The target is a 4'-phosphopantetheinyl transferase domain-containing protein from Actinomycetes, possibly a single domain of it. Its binding site combines a largely hydrophobic strand near the N-terminus with neighbouring helices and loops.

Target sequence: MSAAVLMGVDIVEVERIVRAARRGGRVFDRRLTTAAERELGPGPAAFSVKESLIKAVGGRPAGFAWHDFEAAPRPPAGWGGSLLEEAAGELAASTGLPLTEGAAYAVRGASGRAALHRLRPEGDADVTVAGAARWGIGDGLFVSLAIVYVDGSV

Starting minibinder, 64 residues: MSKRPRIFNIWIILDEDGRIISVEADENAEVTETEDYFIVRGAYYDVEGREREIILRVKRAKRR

Nothing here is measured; all structures and outcomes are computed. In the starting model, the binder's first strand pairs with target A3 to V9, its fourth strand lies against target I11, T95 and L141, and its fifth meets the helix bearing target E90, L91 and S94. Each trial makes a substitution in the incumbent, the best binder so far.

Does R64L affect how the binder binds the target?

Result: It doesn't appear to; predicted binding is about the same, and the incumbent stays. The binder's last residue has no lasting contact with the target as either arginine or leucine, which probably explains why its charge matters little.

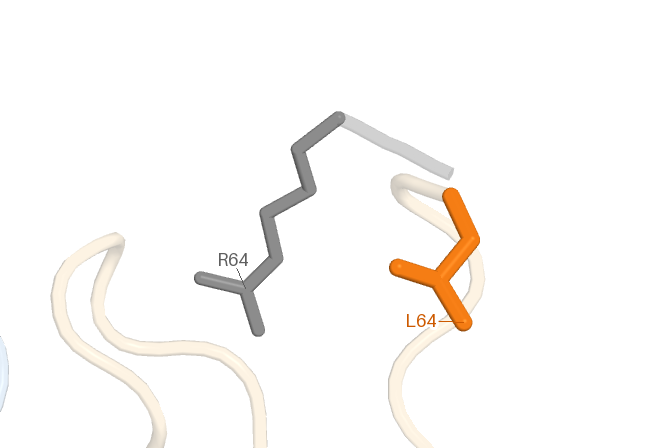
R64L, with the old binder overlaid on the new pose and no target residue near enough to draw; close-ups show old side chains in gray, new ones in orange and target residues in blue. Here and below, any dashes link polar atoms that lie close in one sampled model; the discussion ignores those that don't recur across predictions.

Does I7P make this a better binder?

Result: Yes, it is predicted to, and I7P is carried forward. In the loop before the first strand, isoleucine touches target V9, D10 and K55. Proline keeps the D10 and K55 contacts, while binder R57 stops resting against target E90. The benefit may come from proline stiffening the loop.

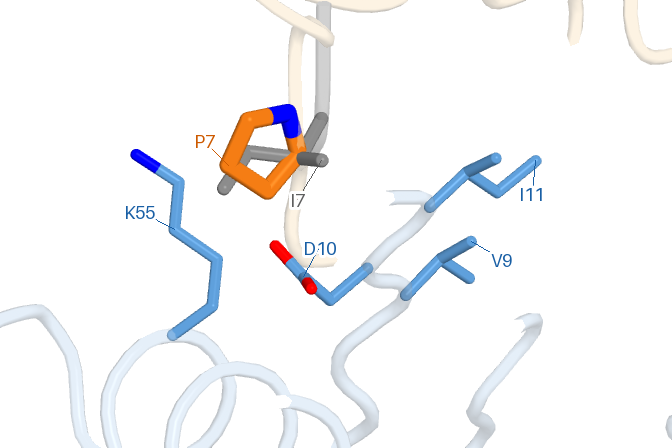
I7P with target V9, D10, I11 and K55.

Does Y44I damage binding to the target?

Result: It does; predicted binding suffers greatly. Tyrosine on the fourth strand lies against target I11, T95 and L141, whereas the isoleucine variant cannot be placed reliably. A shorter, branched side chain probably cannot span this patch as the ring does.

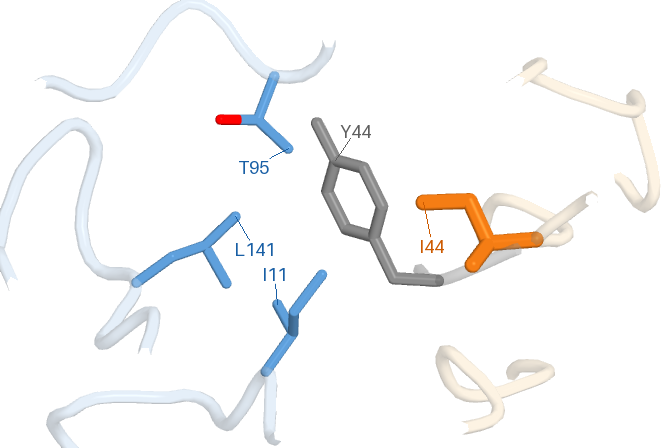
Y44I with target I11, T95 and L141.

Is binding preserved in the N28Q variant?

Result: No, modelled binding is reduced. This loop asparagine only grazes target K55, and the longer glutamine finds no stable partner. Binder L14 leaves target A3, while binder R57 settles against target E90 again. These shifts do not clearly explain the loss.

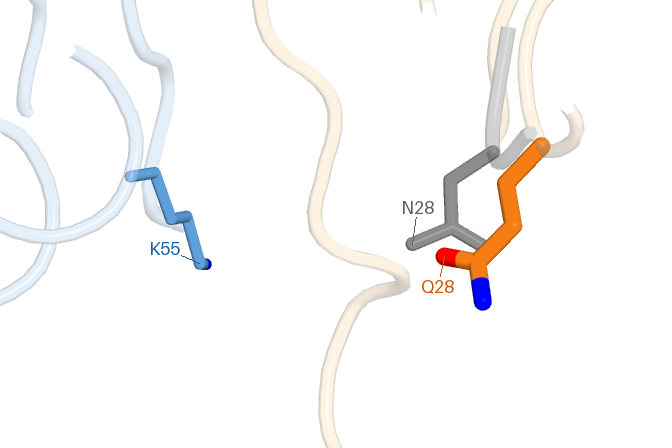
N28Q with target K55.

How does I10L change affinity for the target?

Result: It raises predicted affinity, and I10L joins I7P in the incumbent. Both residues, midway along the first strand, hydrogen-bond to target M7 through the backbone and nestle against it. Binder L14 loses its side-chain contact with target A3. Leucine's shape may suit the methionine better, though the contacts alone do not show why.

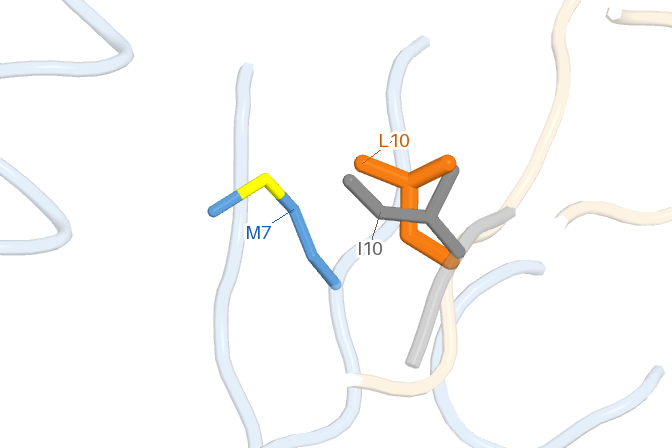
I10L with target M7.

Does D46Y affect binding?

Result: It seems to: predicted binding weakens sharply. Aspartate on the fourth strand brushes target E13 and L141; tyrosine brushes only L141. Binder Y45 gains target L141 and binder L14 regains target A3, but binder Y44 loses target I11 and T95. The added ring may unseat Y44.

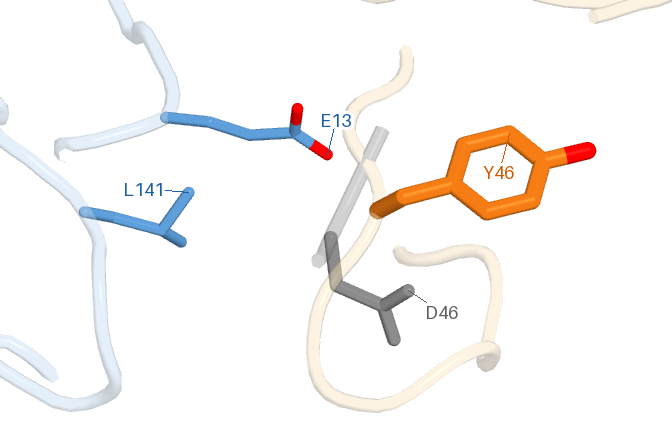
D46Y with target E13 and L141.

Does Y44V make this a better binder?

Result: No, a far worse one is predicted. Tyrosine's fit against target I11, T95 and L141 gives way to an uncertain binding arrangement. As with isoleucine, a hydrophobic side chain without the ring's reach seems insufficient.

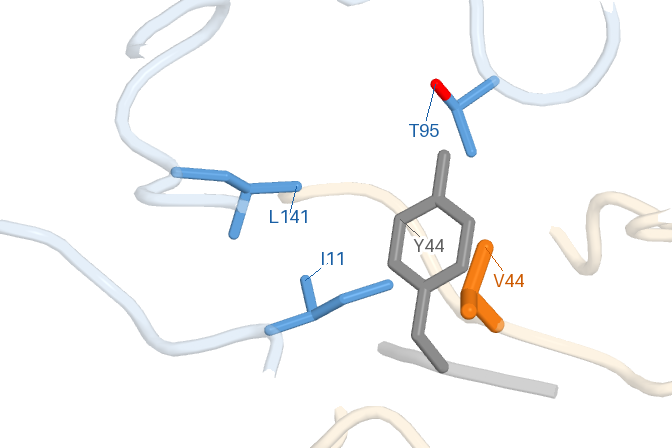
Y44V with target I11, T95 and L141.

Does L10M damage binding?

Result: It does; computed binding suffers. Methionine keeps leucine's backbone pairing and packing with target M7. Binder L14 gains target W79, but binder E16 loses target M1 and binder I54 loses target I11. The more flexible side chain may hold the strand less precisely.

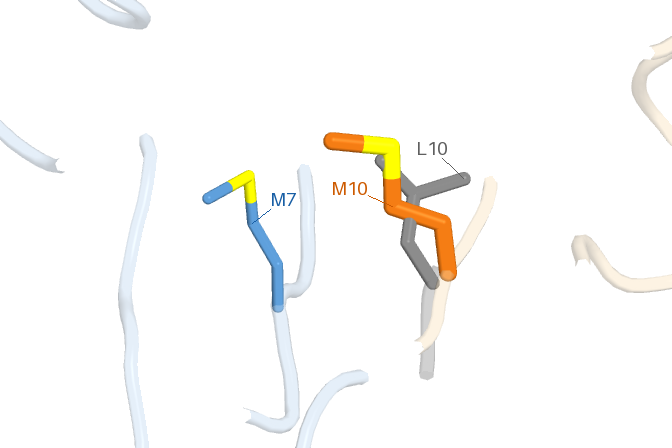
L10M with target M7.

Is binding preserved in the L10K variant?

Result: No, it is predicted to fall steeply. Where leucine pairs with target M7, lysine only skims M7 and G8. Hydrogen bonds from binder F8 and N9 to target V9 and K55 also disappear, although binder Y44 gains target L97. A charge at this hydrophobic spot probably loosens the paired strands.

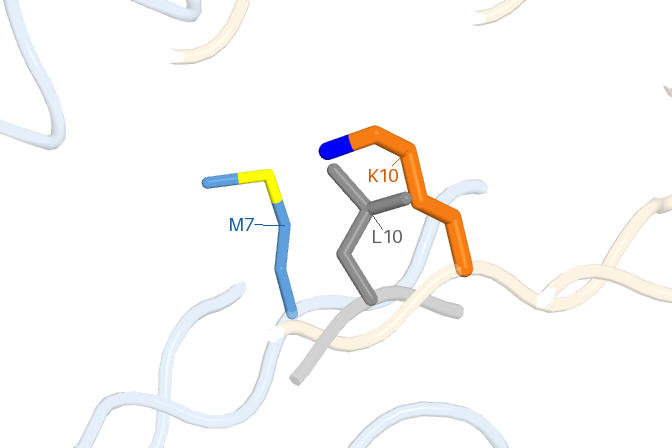
L10K with target M7.

How does L56R change affinity?

Result: It greatly lowers predicted affinity. Leucine on the fifth strand sits against target E90 and L91, and with arginine no dependable complex emerges. Despite the nearby glutamate, this position seems to need a compact nonpolar group.

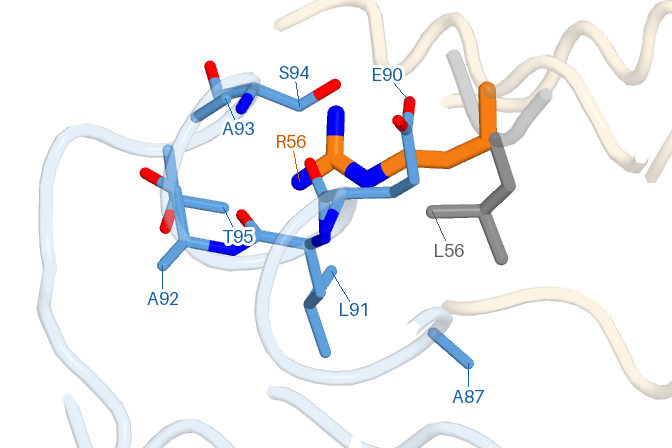
L56R overlaid on the earlier design's pose, with target A87 and E90 to T95.

Does L56H affect binding?

Result: It seems to: modelled binding becomes much weaker. Histidine still meets target E90 and L91 and adds A87, and binder L14 gains target W79. However, binder R57 and E16 lose hydrogen bonds to target E90 and M1, and binder I54 leaves target I11. The polar ring may fit only by displacing its neighbours.

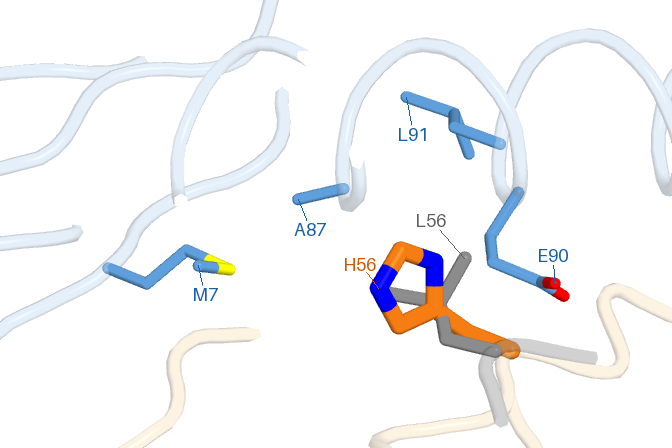
L56H with target M7, A87, E90 and L91.

Does D46N make this a better binder?

Result: No, it is predicted to be about the same, so aspartate stays. Both residues lightly touch target E13 and L141. Their similar size and polarity appear to matter more than the negative charge.

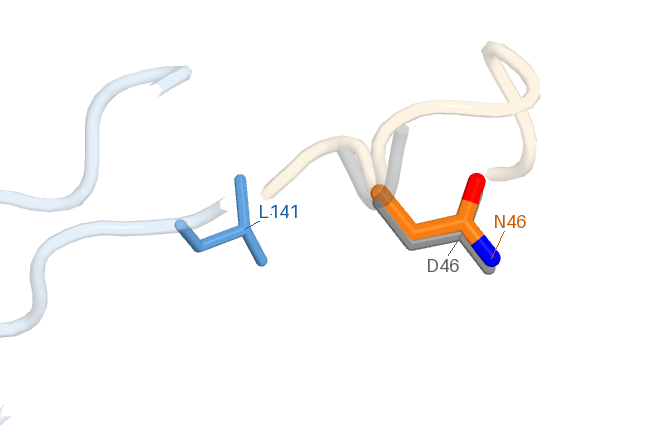
D46N with target L141.

Does D46M damage binding?

Result: It does; predicted binding suffers severely. Aspartate makes only glancing contact with target E13 and L141, yet methionine leaves the binder without a convincing placement. Together with tyrosine and asparagine, this suggests a need for a small polar residue, perhaps to maintain the local fold.

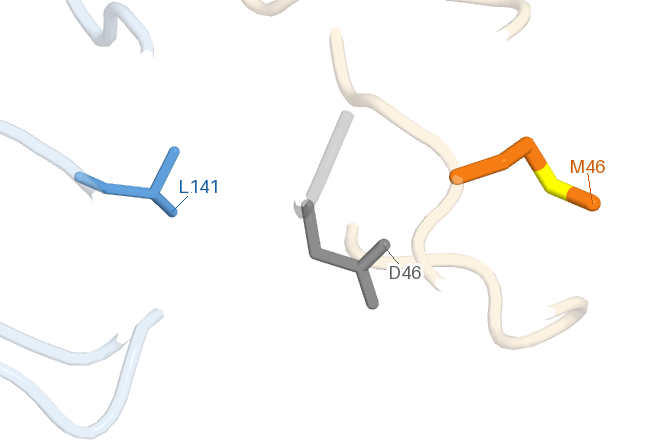
D46M overlaid on the earlier design's pose, with target L141.

Is binding preserved in the I54D variant?

Result: No, computed binding is drastically reduced. Isoleucine on the fifth strand rests against target I11; the aspartate variant has no trustworthy docking arrangement. Burying a carboxylate is costly, and aspartate may also destabilize the strand.

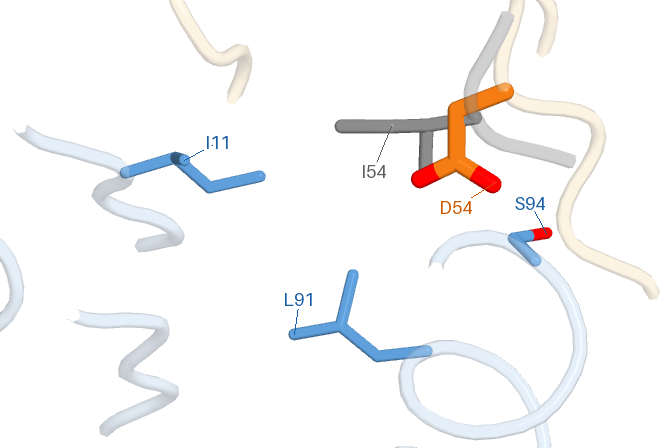
I54D overlaid on the earlier design's pose, with target I11, L91 and S94.

How does L56S change affinity?

Result: It is expected to lower it sharply. Leucine covers target E90 and L91, whereas serine leaves the binding mode unresolved. Small and large polar replacements alike fare badly, pointing to a need for leucine's hydrophobic bulk.

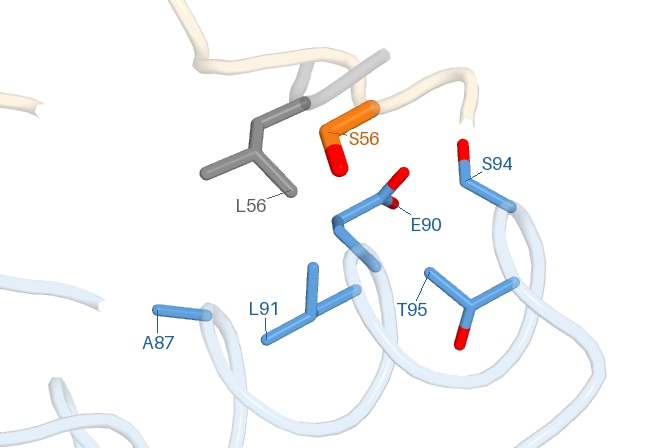
L56S with target A87, E90, L91, S94 and T95.

Does I54M affect binding?

Result: It seems to: predicted binding weakens greatly. Methionine retains target I11 and also reaches L91, but the first strand's contacts rearrange. Among other shifts, binder I12 gains backbone pairing with target A4, while binder L14 loses its pairing with target A3. Shape, as well as hydrophobicity, probably matters here.

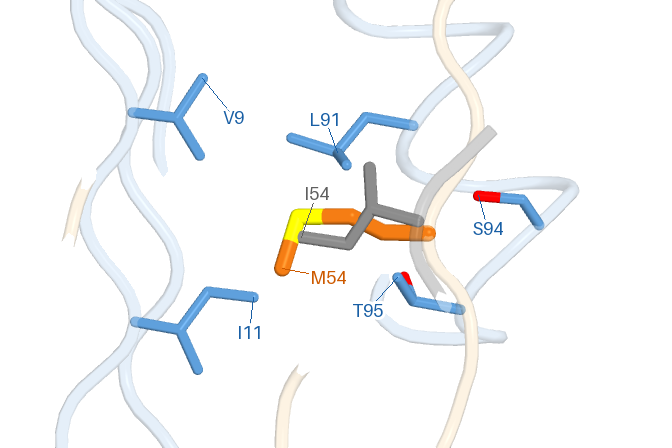
I54M with target V9, I11, L91, S94 and T95.

Does R6L make this a better binder?

Result: Yes, according to the prediction, and R6L enters the incumbent. The loop arginine has no persistent target contact, and leucine merely grazes target K55. Binder L14 gains target W79, while binder I54 loses target I11. Both shifts also occur in poorer variants, so the contacts leave the gain unexplained.

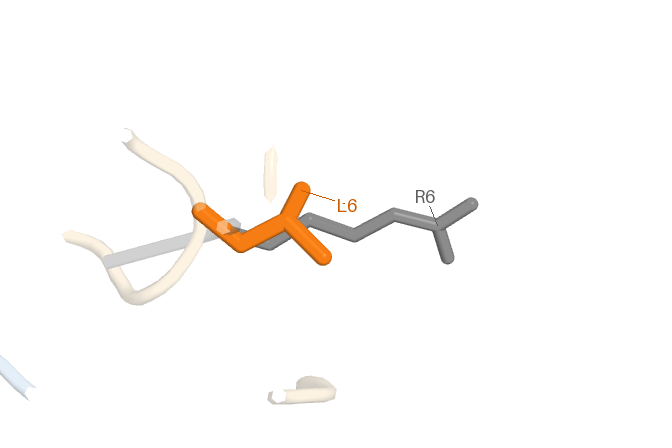
R6L, with no target residue near enough to draw.

Does I13V damage binding?

Result: It doesn't; predicted binding is stable, and the incumbent keeps isoleucine. On the first strand, isoleucine lies against target A4, while the smaller valine only brushes S2, A3 and A4. Binder W11 picks up target A4, which may compensate.

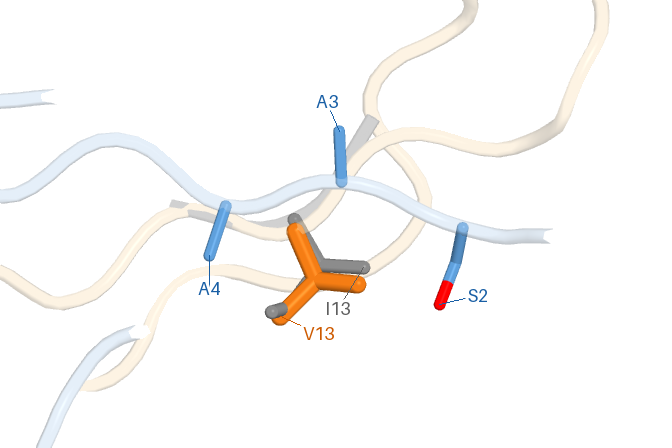
I13V with target S2, A3 and A4.

Which design comes out best overall?

The R6L+I7P+I10L variant does. It is predicted to bind far better than the start, and its interface is modelled with confidence.

Final sequence: MSKRPLPFNLWIILDEDGRIISVEADENAEVTETEDYFIVRGAYYDVEGREREIILRVKRAKRR

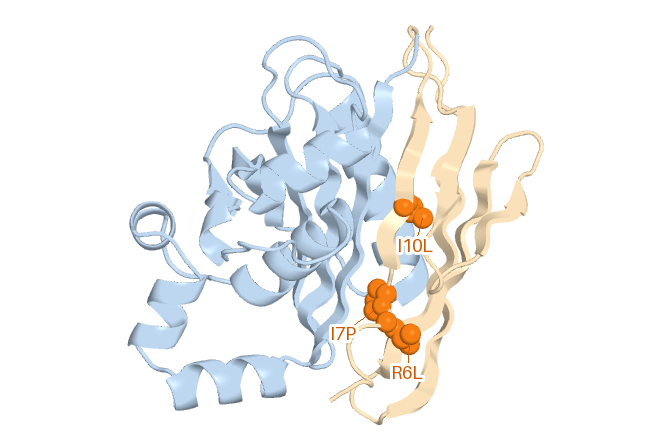
The final complex, with the target in pale blue, the binder in pale orange and the R6L+I7P+I10L side chains as orange spheres.

What does this target want from a binder?

The predictions favor a paired strand flanked by closely fitted hydrophobic side chains. Binder F8, L10, I12 and L14 form backbone hydrogen bonds with target V9, M7, V5 and A3. At binder position 10, leucine is preferred to isoleucine, methionine and especially lysine, while the preceding loop does better with leucine at 6 and proline at 7.

Beside that strand, the models favor tyrosine at binder position 44 against target I11, T95 and L141, isoleucine at 54, and leucine at 56 against target E90 and L91. Binder R57 adds a salt bridge to target E90, though no trial tests it directly. Binder position 46 suits a small polar residue, while 13 tolerates valine and 64 tolerates leucine.

The predictions argue against charge at binder positions 10, 54 and 56, other polar residues at 56, smaller branched residues at 44, bulk at 46, and methionine in place of the branched side chains at 10 and 54.